Interviewer: The target is the Toprim domain of recombination protein RecR from Ruegeria sp.

Target sequence: GELCVVEDVADLWAMERAGVFKGRYHVLGGTLSALDAIGPEDLRIPRLVDRVSTEGVSEVILALNATIDGQTTAHYIADQLSGRVKLTSLAQGVP

Starting minibinder: RLRRQPYDPAAYRRRLRRELRRGARAFRRRIRRGELSLEELDPSSPDFRAYHSVISALLSPRTRRRHFRLVREGRLEEYRAELAAAAARLLA

In silico complex, binder last:
């Protein structure tokens, strides 16, 4: 199945209101920040990696905001999942 | 239908380098004008926070873990000094 990674519940609700996605979500609750002492464990990224290994996930969609912190977090997750699952991001022109 | 494209890590890295250079020029300009000082690498302003975020994103995972530990332990002056040194190296 498809697993969509979003920064917070507001992003999840926006996707649900749009009705464009029927798969499952992983809500991070923020973005990585050494400055704010927010690490991968705080965003349940190890749990996300485990879900990919155990829940029949065929594609992870990195639907993080276009901010530097959002994209840095997406890159970290992509690095953790590289070679394990199909990775996509939202298409250009529709955030 | 949710529109998506393959994840492109090279595009991510190109964007970061562009943002670092743009931030560095703006940051240097503000220092020259006396609007900021290097001792004030405090992320209380959004511009400094964005600059810190770009610098941090370009650092190695090992360095980022060390910085995370410094902040978690309350060693903020050491963190600021290390970040400033890293920024100087990245811009050299």
């Amino acid at each position: 199945g498809e697993l969509c990674v979003v920064e917070d519940v507001a992003d999840l609700w926006a996707m649900e209101r749009a009705g464009v996605f029927k798969g499952r979500y992983h809500v991070l609750g923020g973005t990585l920040s050494a400055l704010d002492a927010i690490g991968p464990e705080d965003l349940r990224i190890p749990r996300l990696v485990d879900r990919v290994s155990t829940e029949g996930v065929s594609e992870v969609i990195l639907a993080l905001n276009a901010t530097i912190d959002g994209q840095t977090t997406a890159h970290y997750i992509a690095d953790q999942l590289s070679g394990r699952v199909k990775l996509t991001s939202l298409a250009q022109g529709v955030p | 239908r949710l529109r998506r494209q393959p994840y492109d890590p090279a595009a991510y890295r190109r964007r970061l380098r562009r943002e670092l250079r743009r931030g560095a020029r703006a940051f240097r300009r503000r220092i020259r004008r006396g609007e900021l000082s290097l001792e004030e690498l405090d992320p209380s302003s959004p511009d400094f926070r964005a600059y810190h975020s770009v610098i941090s994103a370009l650092l190695s995972p090992r360095t980022r873990r060390r910085h995370f530990r410094l902040v978690r332990e309350g060693r903020l002056e050491e963190y600021r000094a290390e970040l400033a040194a890293a920024a100087a190296r990245l811009l050299a």

Designer: All structures and binding effects discussed here are model predictions, not experimental findings.

Interviewer: Can the binder change L2A be regarded as beneficial for engaging the target?

Designer: No, it is predicted to be detrimental, so L2 stays. This loop leucine nestles against the target's M15, V20, F21, I61 and L90, with a backbone hydrogen bond to V20. Alanine keeps only L90 and is probably too short to cover that hydrophobic patch.

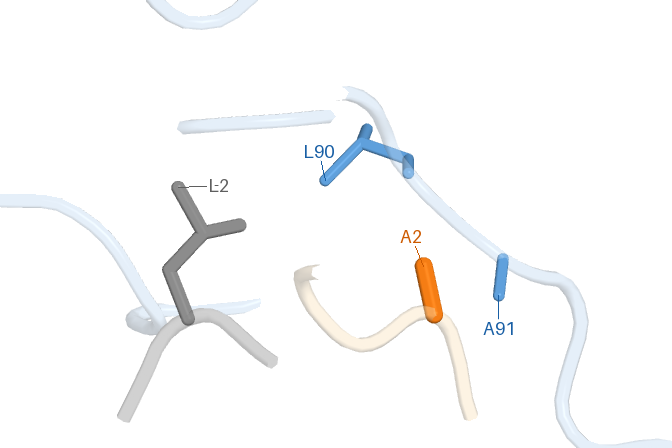
L2A near target L90 and A91, with the old binder laid onto the new pose, the old side chain gray, the new one orange and target residues blue. These views use one predicted model apiece and draw its polar contacts as dashes; the text counts only contacts that most of the models share.

Interviewer: Say whether V71T, in the binder's third helix, raises binding.

Designer: In the prediction it does, and this design becomes the incumbent. Valine touches target L35. Threonine, similar in size, keeps that contact, adds target A34 and hydrogen-bonds to its backbone. That new bond plausibly explains the gain.

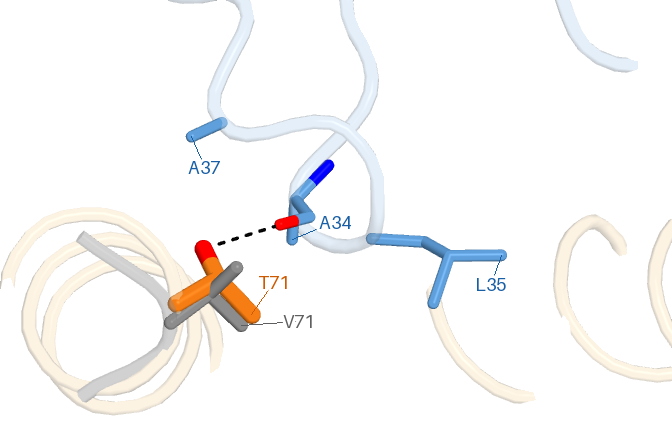
V71T beside target A34, L35 and A37.

Interviewer: How does F68T, in the same helix, affect recognition of the target?

Designer: Predicted recognition improves, so T68 is carried forward. Phenylalanine lies along target A37, I38 and G39, whereas threonine meets only A37, and binder A57 now reaches target T72. Less bulk against this loop may let the binder settle better elsewhere.

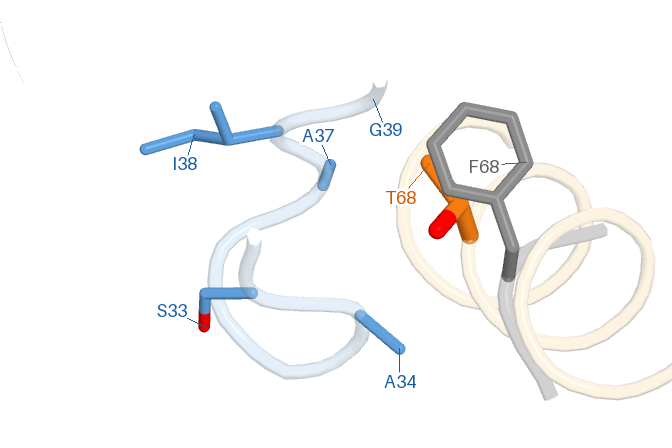
F68T beside target A37, I38 and G39.

Interviewer: Is T71L beneficial for engagement?

Designer: No, it is modelled as highly detrimental. Leucine still touches target L35 but gives up both the contact and the hydrogen bond with A34. Extra hydrophobic bulk seems a poor substitute for the hydroxyl.

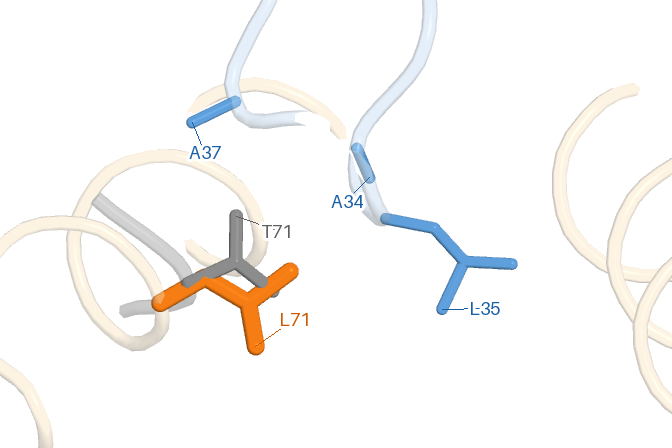
T71L with target A34, L35 and A37.

Interviewer: Does S56V, in the second helix, raise binding?

Designer: It doesn't; it lowers predicted binding. Either side chain only grazes target A34, so the local contacts explain little. Elsewhere, binder V54 gains target I68, while binder A57 loses target T72.

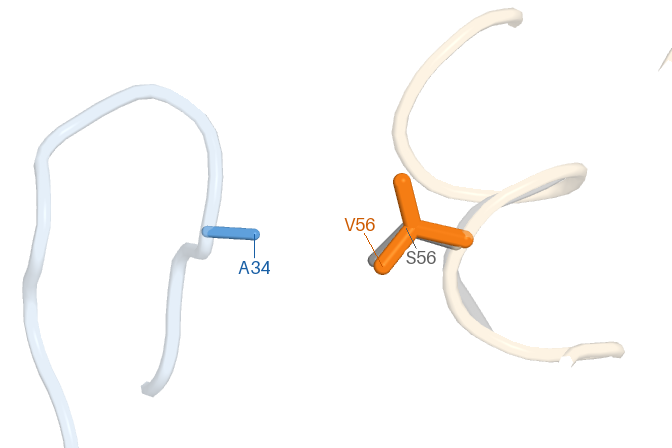
S56V near target A34.

Interviewer: Help me understand what T71I does to recognition.

Designer: Recognition is expected to suffer. Isoleucine branches like threonine and retains target L35, but the contact and hydrogen bond with A34 disappear. Binder Y79 also loses L35. This suggests that branching alone cannot do threonine's job.

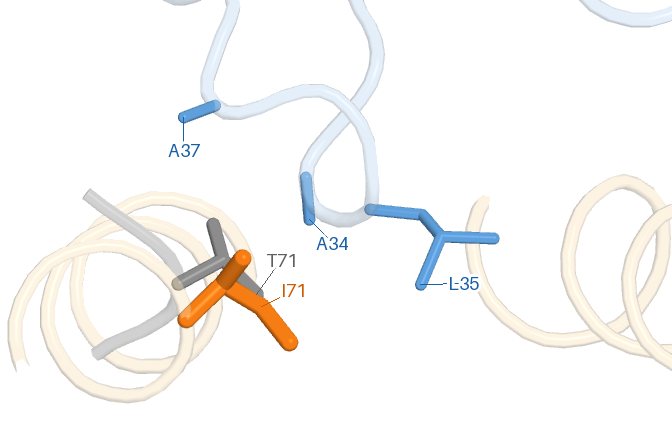
T71I with target A34, L35 and A37.

Interviewer: Can H52S, T68F and T71V together be considered beneficial?

Designer: No, they are predicted to be very detrimental. In the second helix, serine scarcely reaches target L35, which histidine rests against. F68 regains target I38 and G39, while V71 picks up target A37 but forfeits the bond to A34. Undoing both earlier gains probably hurts, though the share due to H52S cannot be separated.

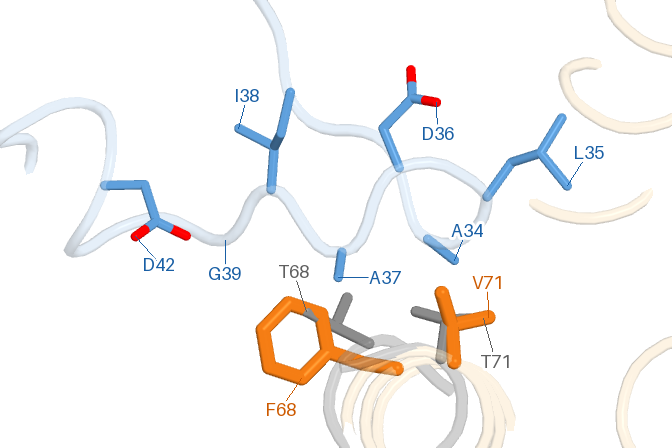
T68F and T71V along the target loop from A34 to G39.

Interviewer: Say whether combining V54M, S56R and T68I raises binding.

Designer: It doesn't; computed binding falls steeply. In the incumbent, V54 and S56 only brush target I68 and A34, respectively, and T68 meets target A37. The variant cannot be placed reliably on the target, so there are no new contacts to interpret and no single change to blame.

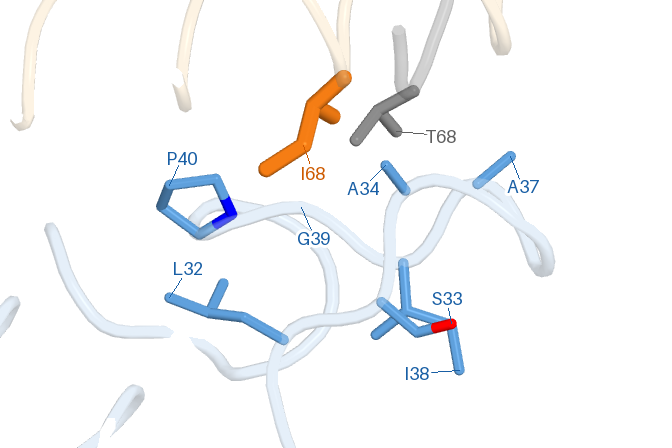
T68I near target A37, I38 and G39.

Interviewer: What is the effect of H67F, in the third helix, on recognition?

Designer: Modelled recognition suffers greatly. Both rings sit just within reach of target A34. Binder T71 loses its close fit with A34, although it and R72 gain target A37, and binder E19 gains target I68. The disturbance at T71 may matter, but the contacts hardly explain so large a drop.

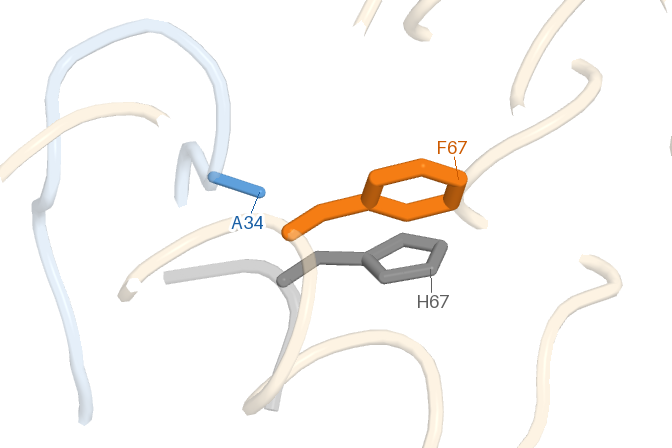
H67F near target A34.

Interviewer: Would you call S53V beneficial for engagement?

Designer: No, the prediction is that it is detrimental. This second-helix serine touches target I68 and hydrogen-bonds to target D69. Valine keeps the I68 contact but has no hydroxyl to offer the carboxylate, which likely accounts for the loss.

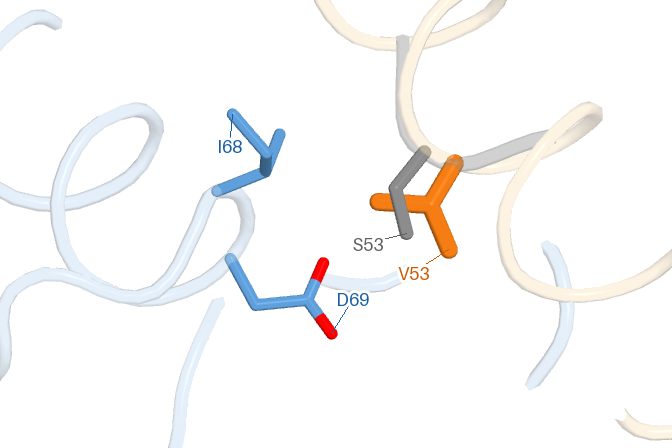
S53V beside target I68 and D69.

Interviewer: Does R64M, in the third helix, increase binding?

Designer: It doesn't; expected binding drops sharply. Arginine skims target A34, T72 and Y76, while methionine leans on target L32. Binder R65 gains target P40 and a hydrogen bond to Y76, but binder S53 loses target I68 and D69, and T71 loses target L35. The interface appears to shift at the expense of useful contacts.

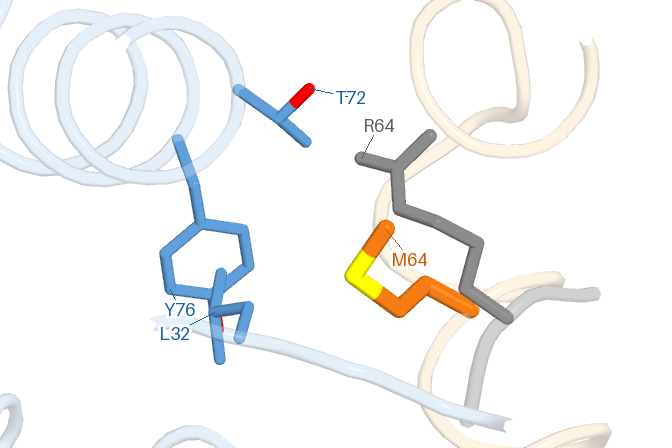
R64M with target L32, T72 and Y76.

Interviewer: I wonder how R3P, R4E and Y7F together affect recognition.

Designer: Recognition suffers in the prediction. Proline preserves the backbone hydrogen bond to target A91. On the binder's strand, R4 forms salt bridges with target E2 and E59, where glutamate brings like charges together. F7 shifts from target L87 and T88 toward A74 and H75, losing the backbone bond to L87, and binder L2 loses its bond to target V20. Repulsion is a plausible cause, but the trial doesn't isolate it.

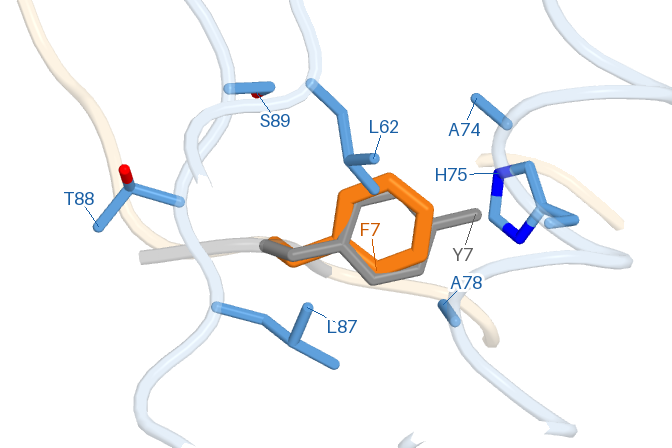
Y7F among target L62, A74, H75, A78 and L87.

Interviewer: Can Y7F, P9I and Y12F together be regarded as beneficial?

Designer: Yes, they are predicted to be beneficial, and all enter the incumbent. In the loop, F7 keeps tyrosine's contacts with target L62, A78, L87 and T88, including the backbone bond to L87. In the first helix, P9 hardly reaches target H75, whereas isoleucine fits against target A78, S82 and L87. F12 retains target Q71 and H75 but loses the hydrogen bond to T72. Better hydrophobic coverage may explain the gain, which belongs to the set.

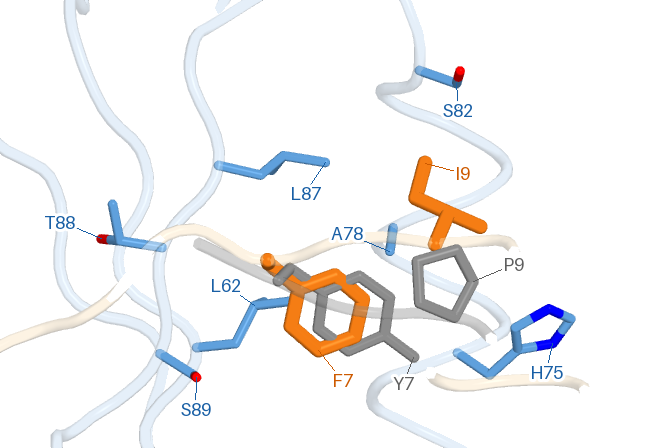
Y7F and P9I with target L62, A78, S82 and L87.

Interviewer: Say whether Y79I, in the fourth helix, raises binding.

Designer: It doesn't; modelled binding weakens. Both residues touch target L35. Other binder residues gain contacts along that loop, but S53, A57 and P61 lose target I68, T72 and Y76, respectively. The tyrosine may help seat the binder across loop and helix together.

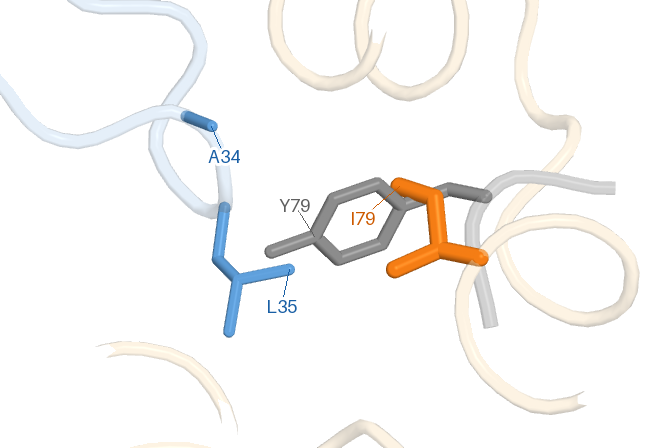
Y79I beside target A34 and L35.

Interviewer: What happens to recognition with the reversal F7Y?

Designer: Predicted recognition suffers badly. Tyrosine keeps phenylalanine's contacts, adds target A74 and hydrogen-bonds to the backbone of target H75. Yet among shifts along the first helix, binder I9 leaves target S82 and L87 for H75. This isolates a preference for phenylalanine in the incumbent, perhaps because accommodating the hydroxyl displaces I9. An added hydrogen bond need not pay for itself.

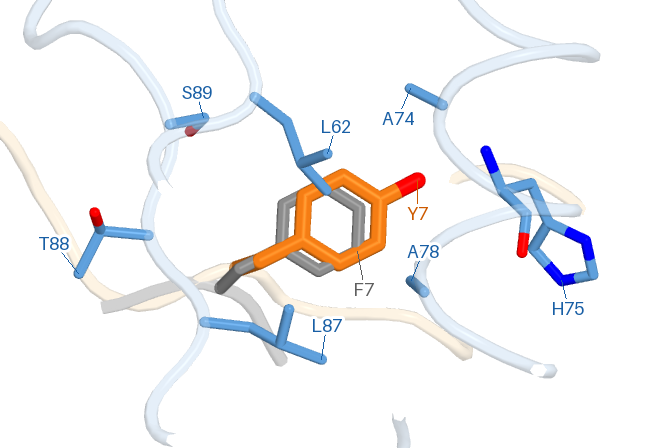
F7Y among target L62, A74, H75, A78 and L87.

Interviewer: Is the combination of R1W, R4I and T71W beneficial for engagement?

Designer: No, it is computed to be strongly detrimental. The terminal R1 only grazes target V20, while W1 meets target G93 and V94, with a backbone bond to G93. However, I4 loses the salt bridges to target E2 and E59, and W71 bonds to the backbone of target L35 instead of A34. Binder L2 also loses target M15, F21 and its bond to V20. Any of these could contribute.

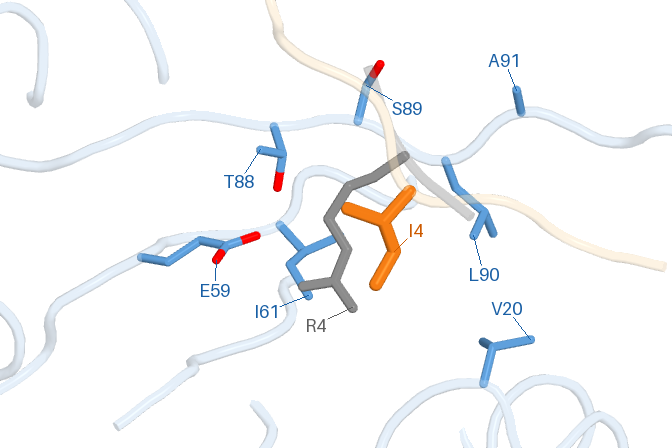
R4I near target E59, I61 and T88.

Interviewer: Do R4I, Q5G and F12L together raise binding?

Designer: They don't; predicted binding is far lower. No trustworthy arrangement of the complex emerges, so I can reason only from the old contacts. Isoleucine cannot form R4's salt bridges, glycine may loosen the strand where Q5 pairs with target S89, and leucine removes the ring against target Q71 and H75. Their separate effects are unknown.

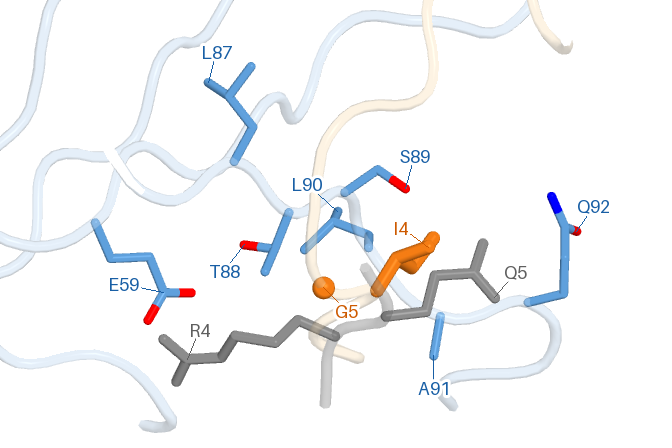
R4I and Q5G near target E59, S89 and A91, with the variant laid onto the earlier design's pose.

Interviewer: Help me understand the effect of R72K, in the third helix, on recognition.

Designer: Recognition looks essentially the same in the model, so the incumbent keeps R72. Both residues hydrogen-bond to the backbone of target A37 and form a salt bridge with target D42. K72 and T71 also settle against A37, to no evident advantage. Either positive side chain seems to serve.

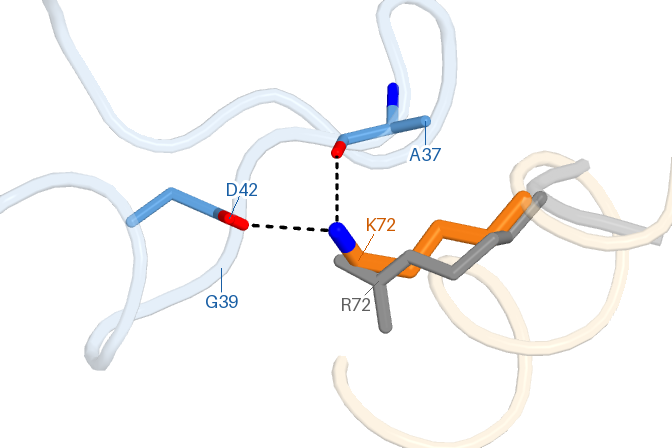
R72K with target A37, G39 and D42.

Interviewer: Which design is best overall?

Designer: The incumbent carrying Y7F, P9I, Y12F, F68T and V71T. It is predicted to bind far better than the start, with a confidently modelled interface.

Final sequence: RLRRQPFDIAAFRRRLRRELRRGARAFRRRIRRGELSLEELDPSSPDFRAYHSVISALLSPRTRRRHTRLTREGRLEEYRAELAAAAARLLA

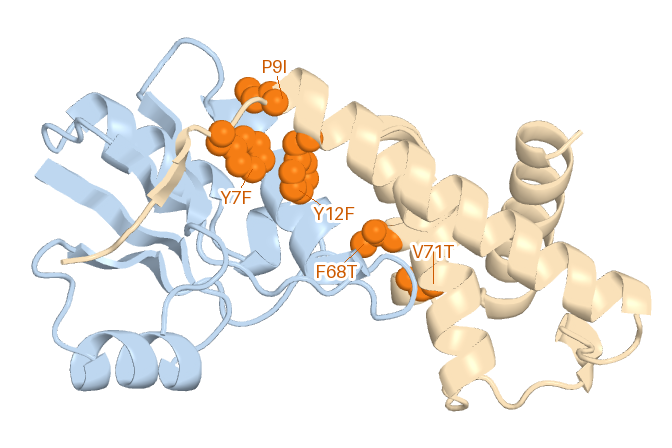
The whole final complex, with the target pale blue, the binder pale orange and side chains that differ from the start as orange spheres.

Interviewer: What does this target want from a binder?

Designer: Near the binder's N-terminus, the predictions favor a sizeable hydrophobic residue, L2, on the target patch around M15, F21 and I61, and backbone pairing with target L87, S89 and A91. A positive R4 suits target E2 and E59, though it is only ever changed alongside other residues. Phenylalanine is preferred at binder position 7, with I9 and F12 extending the nonpolar surface along the target helix; those two are supported only as part of a set.

Farther along, the predictions favor small hydroxyl side chains: binder S53 facing target D69, T71 bonding to the backbone of target A34, and T68 beside target A37. They also favor tyrosine at binder position 79 against target L35, and accept arginine or lysine at 72 opposite target D42.

They argue against shortening L2, restoring the hydroxyl at 7, putting a bulky ring at 68, or making 53 or 71 purely hydrophobic. Hydrophobic replacements also fare poorly at binder S56, R64 and H67, even though those residues scarcely reach the target.